# Reading an antibody interface on a PepSY-like protein

The starting design is an antibody Fv, modelled against a putative beta-lactamase-inhibitor-like PepSY-like domain-containing protein from Cytophagales. Structures and outcomes here are computed, not measured: changes in binding reflect how a prediction model rates each variant's interface.

Target: MKRNTASLTTLAIALSTVVFAQRLAADKVPAAIKQAFAKAYPTAKAVKWDKEGKDYEASFEQGEDELSVVFDEKGQVLETEKEIKFSELPAAVQQALKGKKVKEAAIIMKGGKTMYEAEVGGKDLMFDSEGKPIK

Starting design: VH: EVQLQQSGPELVKPGASVKMSCKASGYTFKDEDMHWVKQKPGQGLEWIGYISPKDGETKYNEKFKGKATLTSDKSSSTAYMELSSLTSEDSAVYYCARKNHELYWGQGTLVTVSA VL: DIVMTQSPATLSVTPGDRVSLSCRASQSWLAYLHWYRQKSHESPRLLIKYMSVQESGIPSRFSGSGSGSDFTLSINSVEPEDVGVYYCQNDFTLPRTFGSGTKLEIK

Modelled complex:
């Protein structure tokens, strides 16, 4: 997954404020956060770090998976995102997107809730597991 | 509808090799990874690896490197797994599945290694 | 490798019982865990994906929950057709790993 922080992460954060992410060198990421990341994703490759306000985002590859994870300052996970195929979306979400050309899809886990994203015509559409749009 | 049809059971001798197939239909074969899973009789499931038919990229569980070889043929929409240097520990049912966490699994290929 | 520890190994129940099957991961995870049921002489069938998302066509009596490293598959009212072995699966890291299974039996 090669998303700049203006796409999916901004949509997830836009519920309250617009936050610009700044690319960080790995040596600028707190050790506790790097340790939490390495323990959770020991086979991660192509790791890129961004700073988002007080939070830290790792974007990385793991086998066939493209993932990102947002940590707070204490190393607690706030949000995860995994790129998925269209066929992996819930049936209700697939039905809501019927007839549209979906370029990318993702599952997002935030605050104990599951959300789904589909990129259509350069825009990110968000859905719950029942296929209802989320603004 | 997605279907994964696996080749029939194999009875083979120790030291031999076996190649099994998984023929896919109902979707665009090259667009989805094909995963393989081992299940010894009366035991649990063990992930072997996957192949991406688009470019032939493979990933293996380290335990199966040197044992299993994954290939595919886009023209026939068929994925293959070859097991080499067979021992009794390789006796199992082997499944293909379109994705790692997919509803669609093949019916399994039973491999029995017997002297 | 991530170890998935399932308990109990065998669960014997009466139809209508509410049951819970436990899966514990050797590391803390956020949600990339799946549940399968395998009936005798059949391929595994996906029930719950991403910890709590019910797969299409699965009866509503099946649900999943969890947090951190502890996950639960619940069956609200067991039916005789639910007999089989239940597996949880790690989808966070390579290699993908499965739990050892919980066998569900009817008394």
């Amino acid at each position: 997954m090669k998303r700049n922080t203006a796409s999916l992460t901004t949509l997830a954060i836009a519920l309250s404020t617009v936050v610009f992410a700044q690319r960080l060198a790995a040596d600028k990421v707190p050790a506790a956060i790097k340790q939490a990341f390495a323990k959770a994703y020991p086979t991660a490759k192509a790791v890129k770090w961004d700073k988002e306000g007080k939070d830290y985002e790792a974007s990385f590859e793991q086998g066939e998976d493209e993932l990102s994870v947002v940590f707070d300052e204490k190393g607690q996970v706030l949000e995860t995102e995994k790129e998925i195929k269209f066929s992996e979306l819930p049936a209700a979400v697939q039905q809501a997107l019927k007839g549209k050309k979906v370029k990318e899809a993702a599952i997002i886990m935030k605050g104990g809730k599951t959300m789904y994203e589909a990129e259509v015509g350069g825009k990110d559409l968000m859905f719950d597991s029942e296929g209802k749009p989320i603004k | 509808e997605v279907q994964l049809q696996q080749s029939g059971p194999e009875l083979v001798k120790p030291g031999a090799s076996v190649k099994m197939s998984c023929k896919a239909s109902g979707y665009t074969f090259k667009d989805e990874d094909m995963h393989w899973v081992k299940q010894k009789p009366g035991q649990g499931l063990e992930w072997i690896g996957y192949i991406s038919p688009k470019d032939g990229e493979t990933k293996y569980n380290e335990k199966f490197k040197g044992k299993a070889t994954l290939t595919s043929d886009k023209s026939s929409s068929t994925a293959y797994m070859e097991l080499s240097s067979l021992t009794s520990e390789d006796s199992a049912v082997y499944y293909c599945a379109r994705k790692n966490h997919e509803l669609y699994w093949g019916q399994g290929t039973l491999v029995t290694v017997s002297a | 490798d991530i170890v998935m520890t399932q308990s109990p190994a065998t669960l014997s129940v009466t139809p209508g019982d509410r049951v819970s099957l436990s899966c514990r991961a050797s590391q803390s995870w956020l949600a990339y865990l799946h549940w399968y049921r395998q009936k005798s002489h059949e391929s595994p069938r996906l029930l719950i994906k991403y910890m709590s998302v019910q797969e299409s066509g699965i009866p509503s009596r099946f649900s999943g929950s969890g947090s951190g490293s502890d996950f639960t598959l619940s069956i609200n009212s067991v039916e005789p057709e639910d007999v089989g072995v239940y597996y949880c699966q790690n989808d966070f890291t390579l290699p993908r790993t499965f739990g050892s299974g919980t066998k569900l039996e009817i008394k």

Numbering is sequential along each chain. Binder residues are marked VH or VL; unmarked residues belong to the target.

VL makes most of the initial contacts. VL Tyr32 lies against Thr80 and Lys82, while VL Asp91 and VL Arg96 form salt bridges with Lys82 and Asp65, respectively. VH reaches Glu64, Lys85 and Glu88. Each step modifies the incumbent, the best design so far.

## Around Glu88 and the target's strands

What happens with VH Y50R and VH K99Y? The pair scores level with the starting design, which remains the incumbent. In CDR-H2, VH Tyr50 only grazes Gly63 and Glu64; in a shifted pose, the arginine forms a salt bridge with Glu88 but also approaches the positive Lys85. In CDR-H3, VH Tyr99 gives up the lysine's faint contacts with Lys85 and Glu88. Gains and losses may cancel.

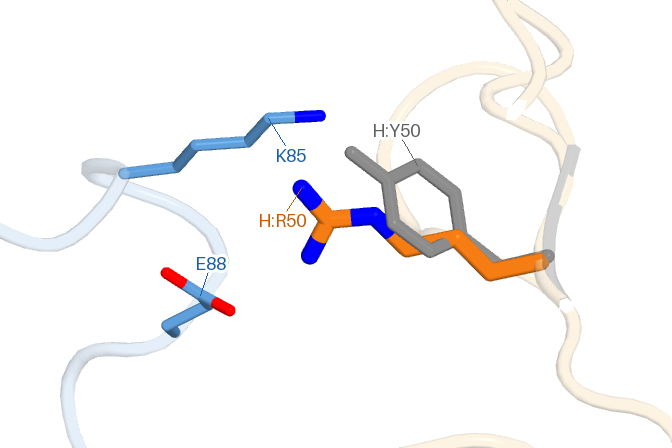
VH Y50R near Lys85 and Glu88, with the old binder overlaid on the new pose, the old side chain gray, the new one orange and target residues blue. Dashes in these pictures mark polar contacts in a single prediction; only those that persist from model to model count as bonds in the text.

How do VL Y50R and VL S56N fare in CDR-L2? They are expected to hurt and are dropped. VL Tyr50 rests against Ile107, whereas VL Ser56 has no lasting contact. The variant cannot be placed reliably, so the cause is uncertain, though a charged arginine may suit isoleucine less than a ring does.

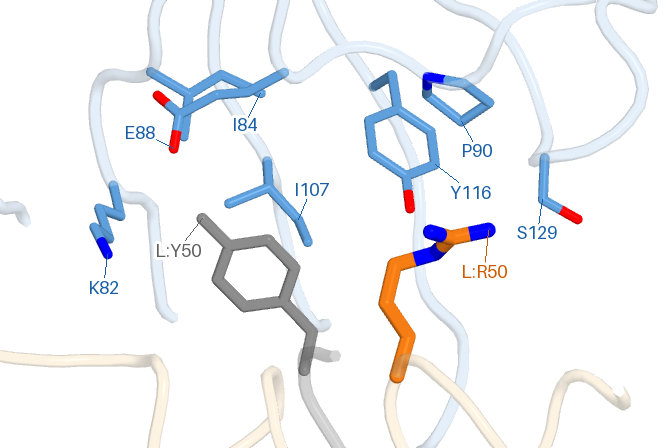
VL Y50R with Lys82, Glu88, Ile107 and neighboring target residues.

What about VH N100S with VL L30V? The calculation shows no real preference, and the incumbent stays. Neither side chain at VH 100 holds a steady contact. In CDR-L1, the shorter valine trades the leucine's packing on Val77 and Thr80 for Met109, plausibly an even exchange of nonpolar contacts.

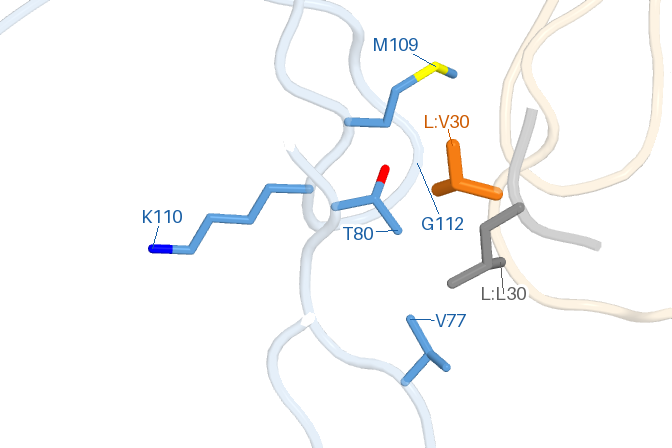
VL L30V with Val77, Thr80 and Met109.

## The loops around Tyr41 and Glu64

What do VH D33F and VL L94D do? This variant scores far above the starting design and becomes the incumbent. In CDR-H1, VH Asp33 puts a negative charge beside Glu64; phenylalanine removes it and lays a ring against Gly63 and Glu64. In CDR-L3, VL Leu94 hardly reaches Thr43, whereas aspartate hydrogen-bonds to it. Relieved repulsion, new packing and the polar contact could all contribute, and this step cannot separate them.

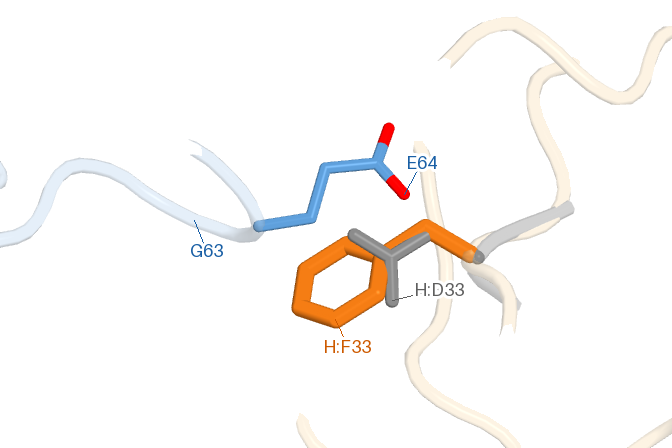
VH D33F beside Gly63 and Glu64, with the old binder overlaid on the new pose.

How does VH K99Y behave when paired with VL F92Y? The combination is disfavored by the calculation and set aside. VH Lys99 now forms a salt bridge with Asp65; tyrosine replaces this with packing on Glu64 and Asp65 and hydrogen bonds to Asp65 and Lys82. In CDR-L3, VL Tyr92 adds a hydrogen bond to Tyr41 but loses the phenylalanine's packing on Thr80. The new bonds may not repay these losses. The salt bridge was absent when VH K99Y was first tried, which could explain the different result.

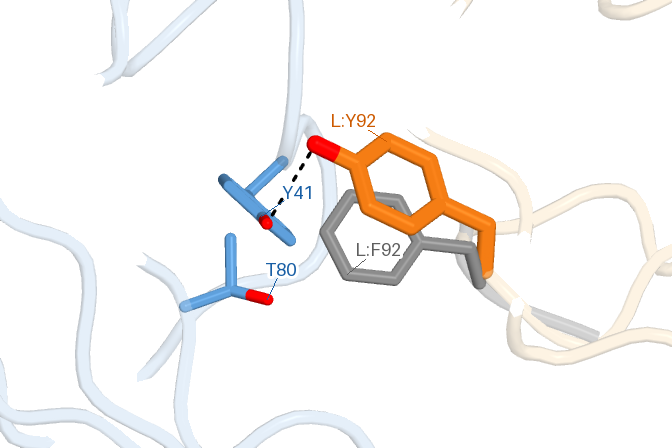
VL F92Y with Tyr41 and Thr80.

## The edge at Lys85 and Glu88

Do VH H101Q and VL K49I change the prediction? Hardly, so the incumbent is retained. In CDR-H3, VH His101 lies against both Lys85 and Glu88, and glutamine keeps only the Lys85 contact. At framework position VL 49, isoleucine touches Glu88 just as lysine does, suggesting that the positive charge matters little there.

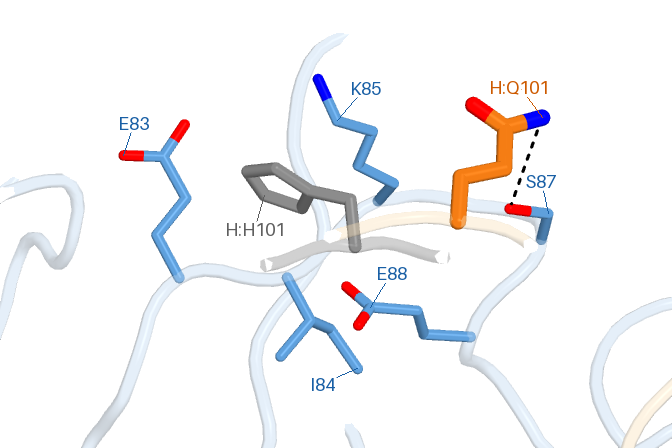
VH H101Q with Lys85, Glu88 and their neighbors.

## Contacts with Gly63, Tyr41 and Thr43

What follows from VH F33P together with VL F92Y? They score far below the incumbent and are discarded. No dependable pose emerges. Proline cannot offer the broad ring that VH Phe33 sets against Gly63 and Glu64, and it constrains the backbone. That is a plausible cause, but VL F92Y, at the Tyr41 contact, also appeared in an earlier disfavored pair.

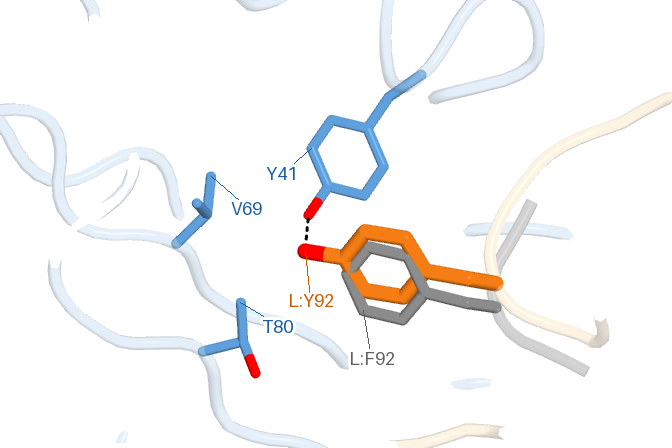
VL F92Y with Tyr41, Val69 and Thr80.

What is the effect of VH E57A and VL D94T? The calculation disfavors them, leaving the incumbent in place. Alanine removes the CDR-H2 salt bridge between VH Glu57 and Lys45. Threonine at VL 94 only brushes Thr43, losing the aspartate's hydrogen bond. Either acidic side chain, or both, may be supporting this target loop.

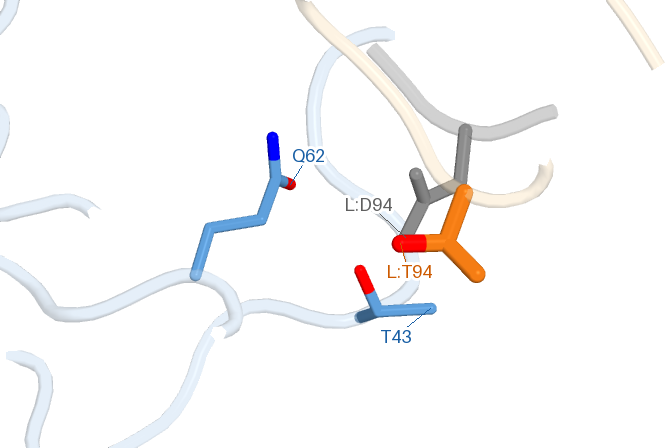
VL D94T with Thr43 and Gln62.

## The Thr80 strand and the Gly63 loop

How does the design respond to VH F33Y and VL Y32K? The pair is expected to hurt badly and is not kept. In CDR-L1, VL Tyr32 packs against Thr80, Lys82 and Ile107, and hydrogen-bonds to Thr80 and the backbone of Glu81 and Lys82. Lysine would remove that ring and bring positive charge near Lys82, while VH Tyr33 adds a hydroxyl by Gly63. With no reliable pose, the effects remain conjectural.

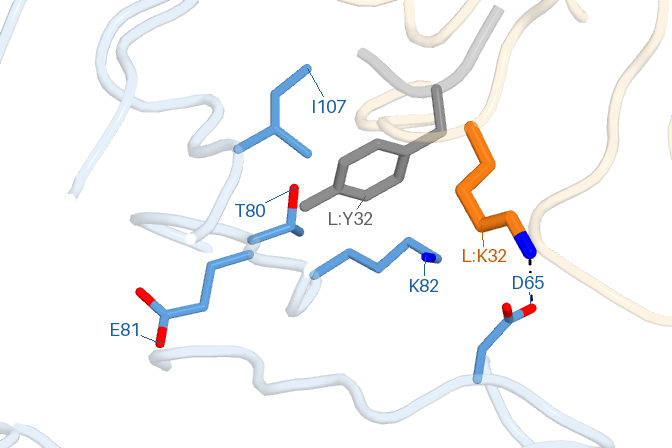
VL Y32K with Thr80, Glu81, Lys82 and Ile107.

And VH F33Q with VL Y32R? This variant also scores far below the incumbent and is dropped. Flexible polar side chains replace both the ring on the Gly63 loop and the ring on the Thr80 strand. Arginine can donate hydrogen bonds, but probably cannot reproduce tyrosine's fit beside Lys82. The binder's placement is again too uncertain to tell.

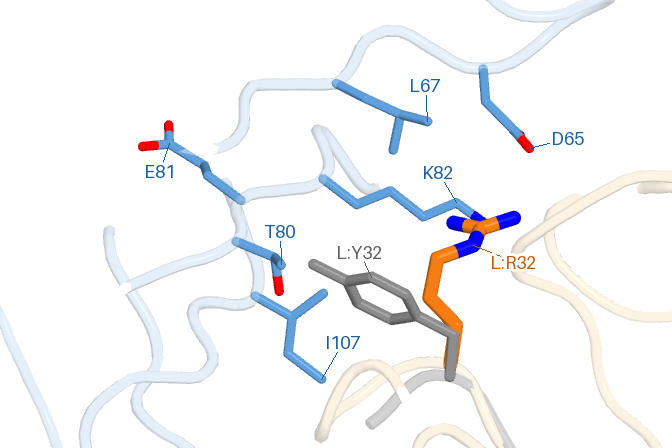
VL Y32R near Thr80, Glu81 and Lys82, with the variant overlaid on the incumbent's pose.

What if VH F33Y comes with VH N100K? The result scores below the incumbent, which stays. VH Tyr33 preserves the packing on Gly63 and Glu64 and adds hydrogen bonds to both. VH Asn100 rests against Glu64, but lysine only skims Glu64, Ser87 and Glu88 and forms no salt bridge. That lost packing may matter, although the contacts do not clearly explain the decline.

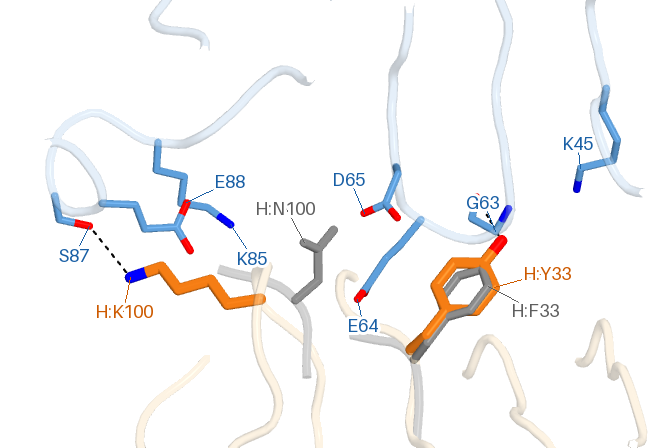
VH F33Y and VH N100K with Gly63, Glu64, Ser87 and Glu88.

## CDR-H2 and CDR-H3 against the target

How do VH Y50T and VH H101R compare? They are expected to hurt, and neither is carried forward. The small threonine loses the contact VH Tyr50 now makes with Gly63. Arginine gives up the packing of VH His101 on Lys85 and Glu88 and scarcely reaches the glutamate. Lost packing is a likely cause, with no salt bridge to compensate.

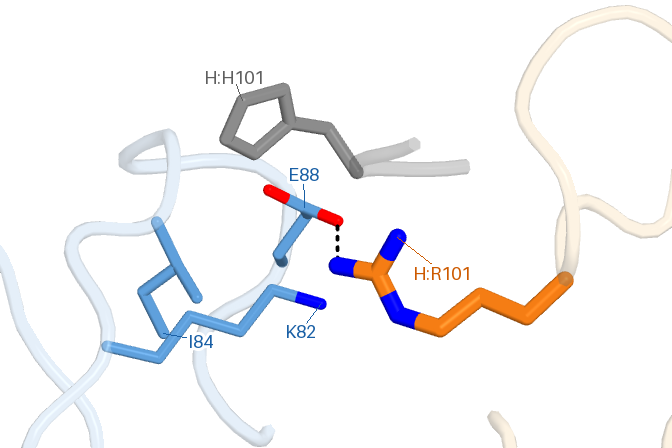
VH H101R near Lys82, Ile84 and Glu88, with the old binder overlaid on the new pose.

## CDR-L1 and CDR-L3 against the target

What comes of VL W29I and VL T93S? The pair is strongly favored by the calculation and becomes the incumbent. VL Trp29 lies against Val77, whereas isoleucine makes no steady contact. VL Ser93 exchanges the threonine's packing on Tyr41 for a hydrogen bond to the backbone of Ala40, and VL Leu30 gains contact with Thr80. Smaller side chains may let these loops settle better, but the contacts only partly explain so large a gain.

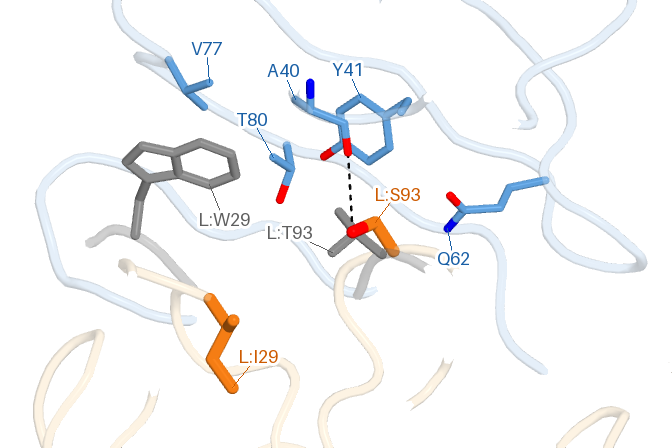
VL T93S and VL W29I with Ala40, Tyr41, Val77 and Thr80.

What happens with VH N100K and VL Y32F? They score far below the incumbent and are left out. No trustworthy pose is found. Phenylalanine keeps the ring of VL Tyr32 but lacks the hydroxyl for hydrogen bonding to Thr80. VH Asn100 only grazes Glu64 and Lys85, so the missing hydroxyl is a tempting explanation, yet VH N100K was also in an earlier disfavored pair.

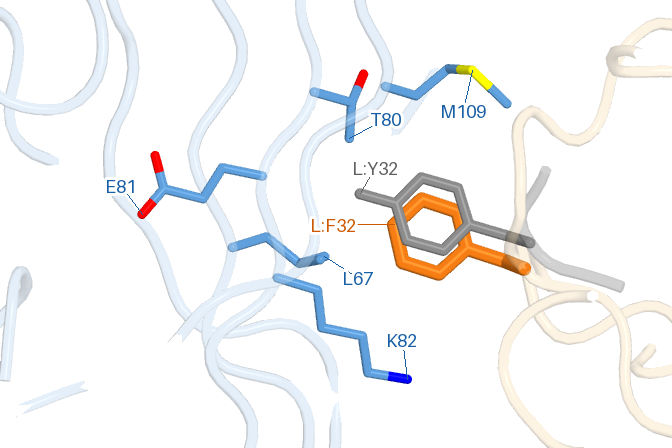
VL Y32F with Thr80, Lys82 and Met109.

## What the target asks of a binder

The best design overall carries VH D33F, VL L94D, VL W29I and VL T93S. It scores far above the starting design, with a confidently predicted interface.

Final design: VH: EVQLQQSGPELVKPGASVKMSCKASGYTFKDEFMHWVKQKPGQGLEWIGYISPKDGETKYNEKFKGKATLTSDKSSSTAYMELSSLTSEDSAVYYCARKNHELYWGQGTLVTVSA VL: DIVMTQSPATLSVTPGDRVSLSCRASQSILAYLHWYRQKSHESPRLLIKYMSVQESGIPSRFSGSGSGSDFTLSINSVEPEDVGVYYCQNDFSDPRTFGSGTKLEIK

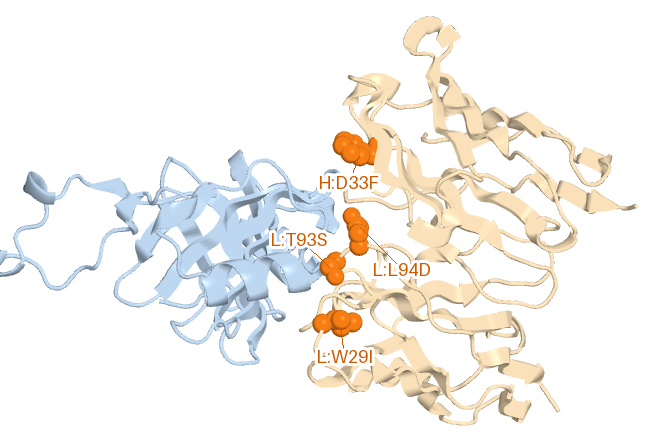
The final complex, with the target pale blue, the binder pale orange and side chains that differ from the start as orange spheres.

Because replacements came in pairs, each single-position preference is an inference. The predictions favor phenylalanine at VH 33 against Gly63 and Glu64, and tyrosine at VL 32, packing and hydrogen-bonding on the Thr80 strand. Supporting rings are VH Tyr50 on Gly63, VL Tyr50 on Ile107 and VL Phe92 on Tyr41.

Among polar contacts, they favor VL Asp94 at Thr43, a small serine at VL 93 by the Ala40 backbone, and matched charges: VH Glu57 with Lys45, and VH Lys99 with Asp65. Isoleucine appears to suffice at VL 29, while VL 30 and VL 49 tolerate the aliphatic alternatives tried.

The predictions argue against placing an acid at VH 33, altering VL Tyr32, or adding long positive side chains at VH 100 and VH 101 simply because glutamates lie nearby.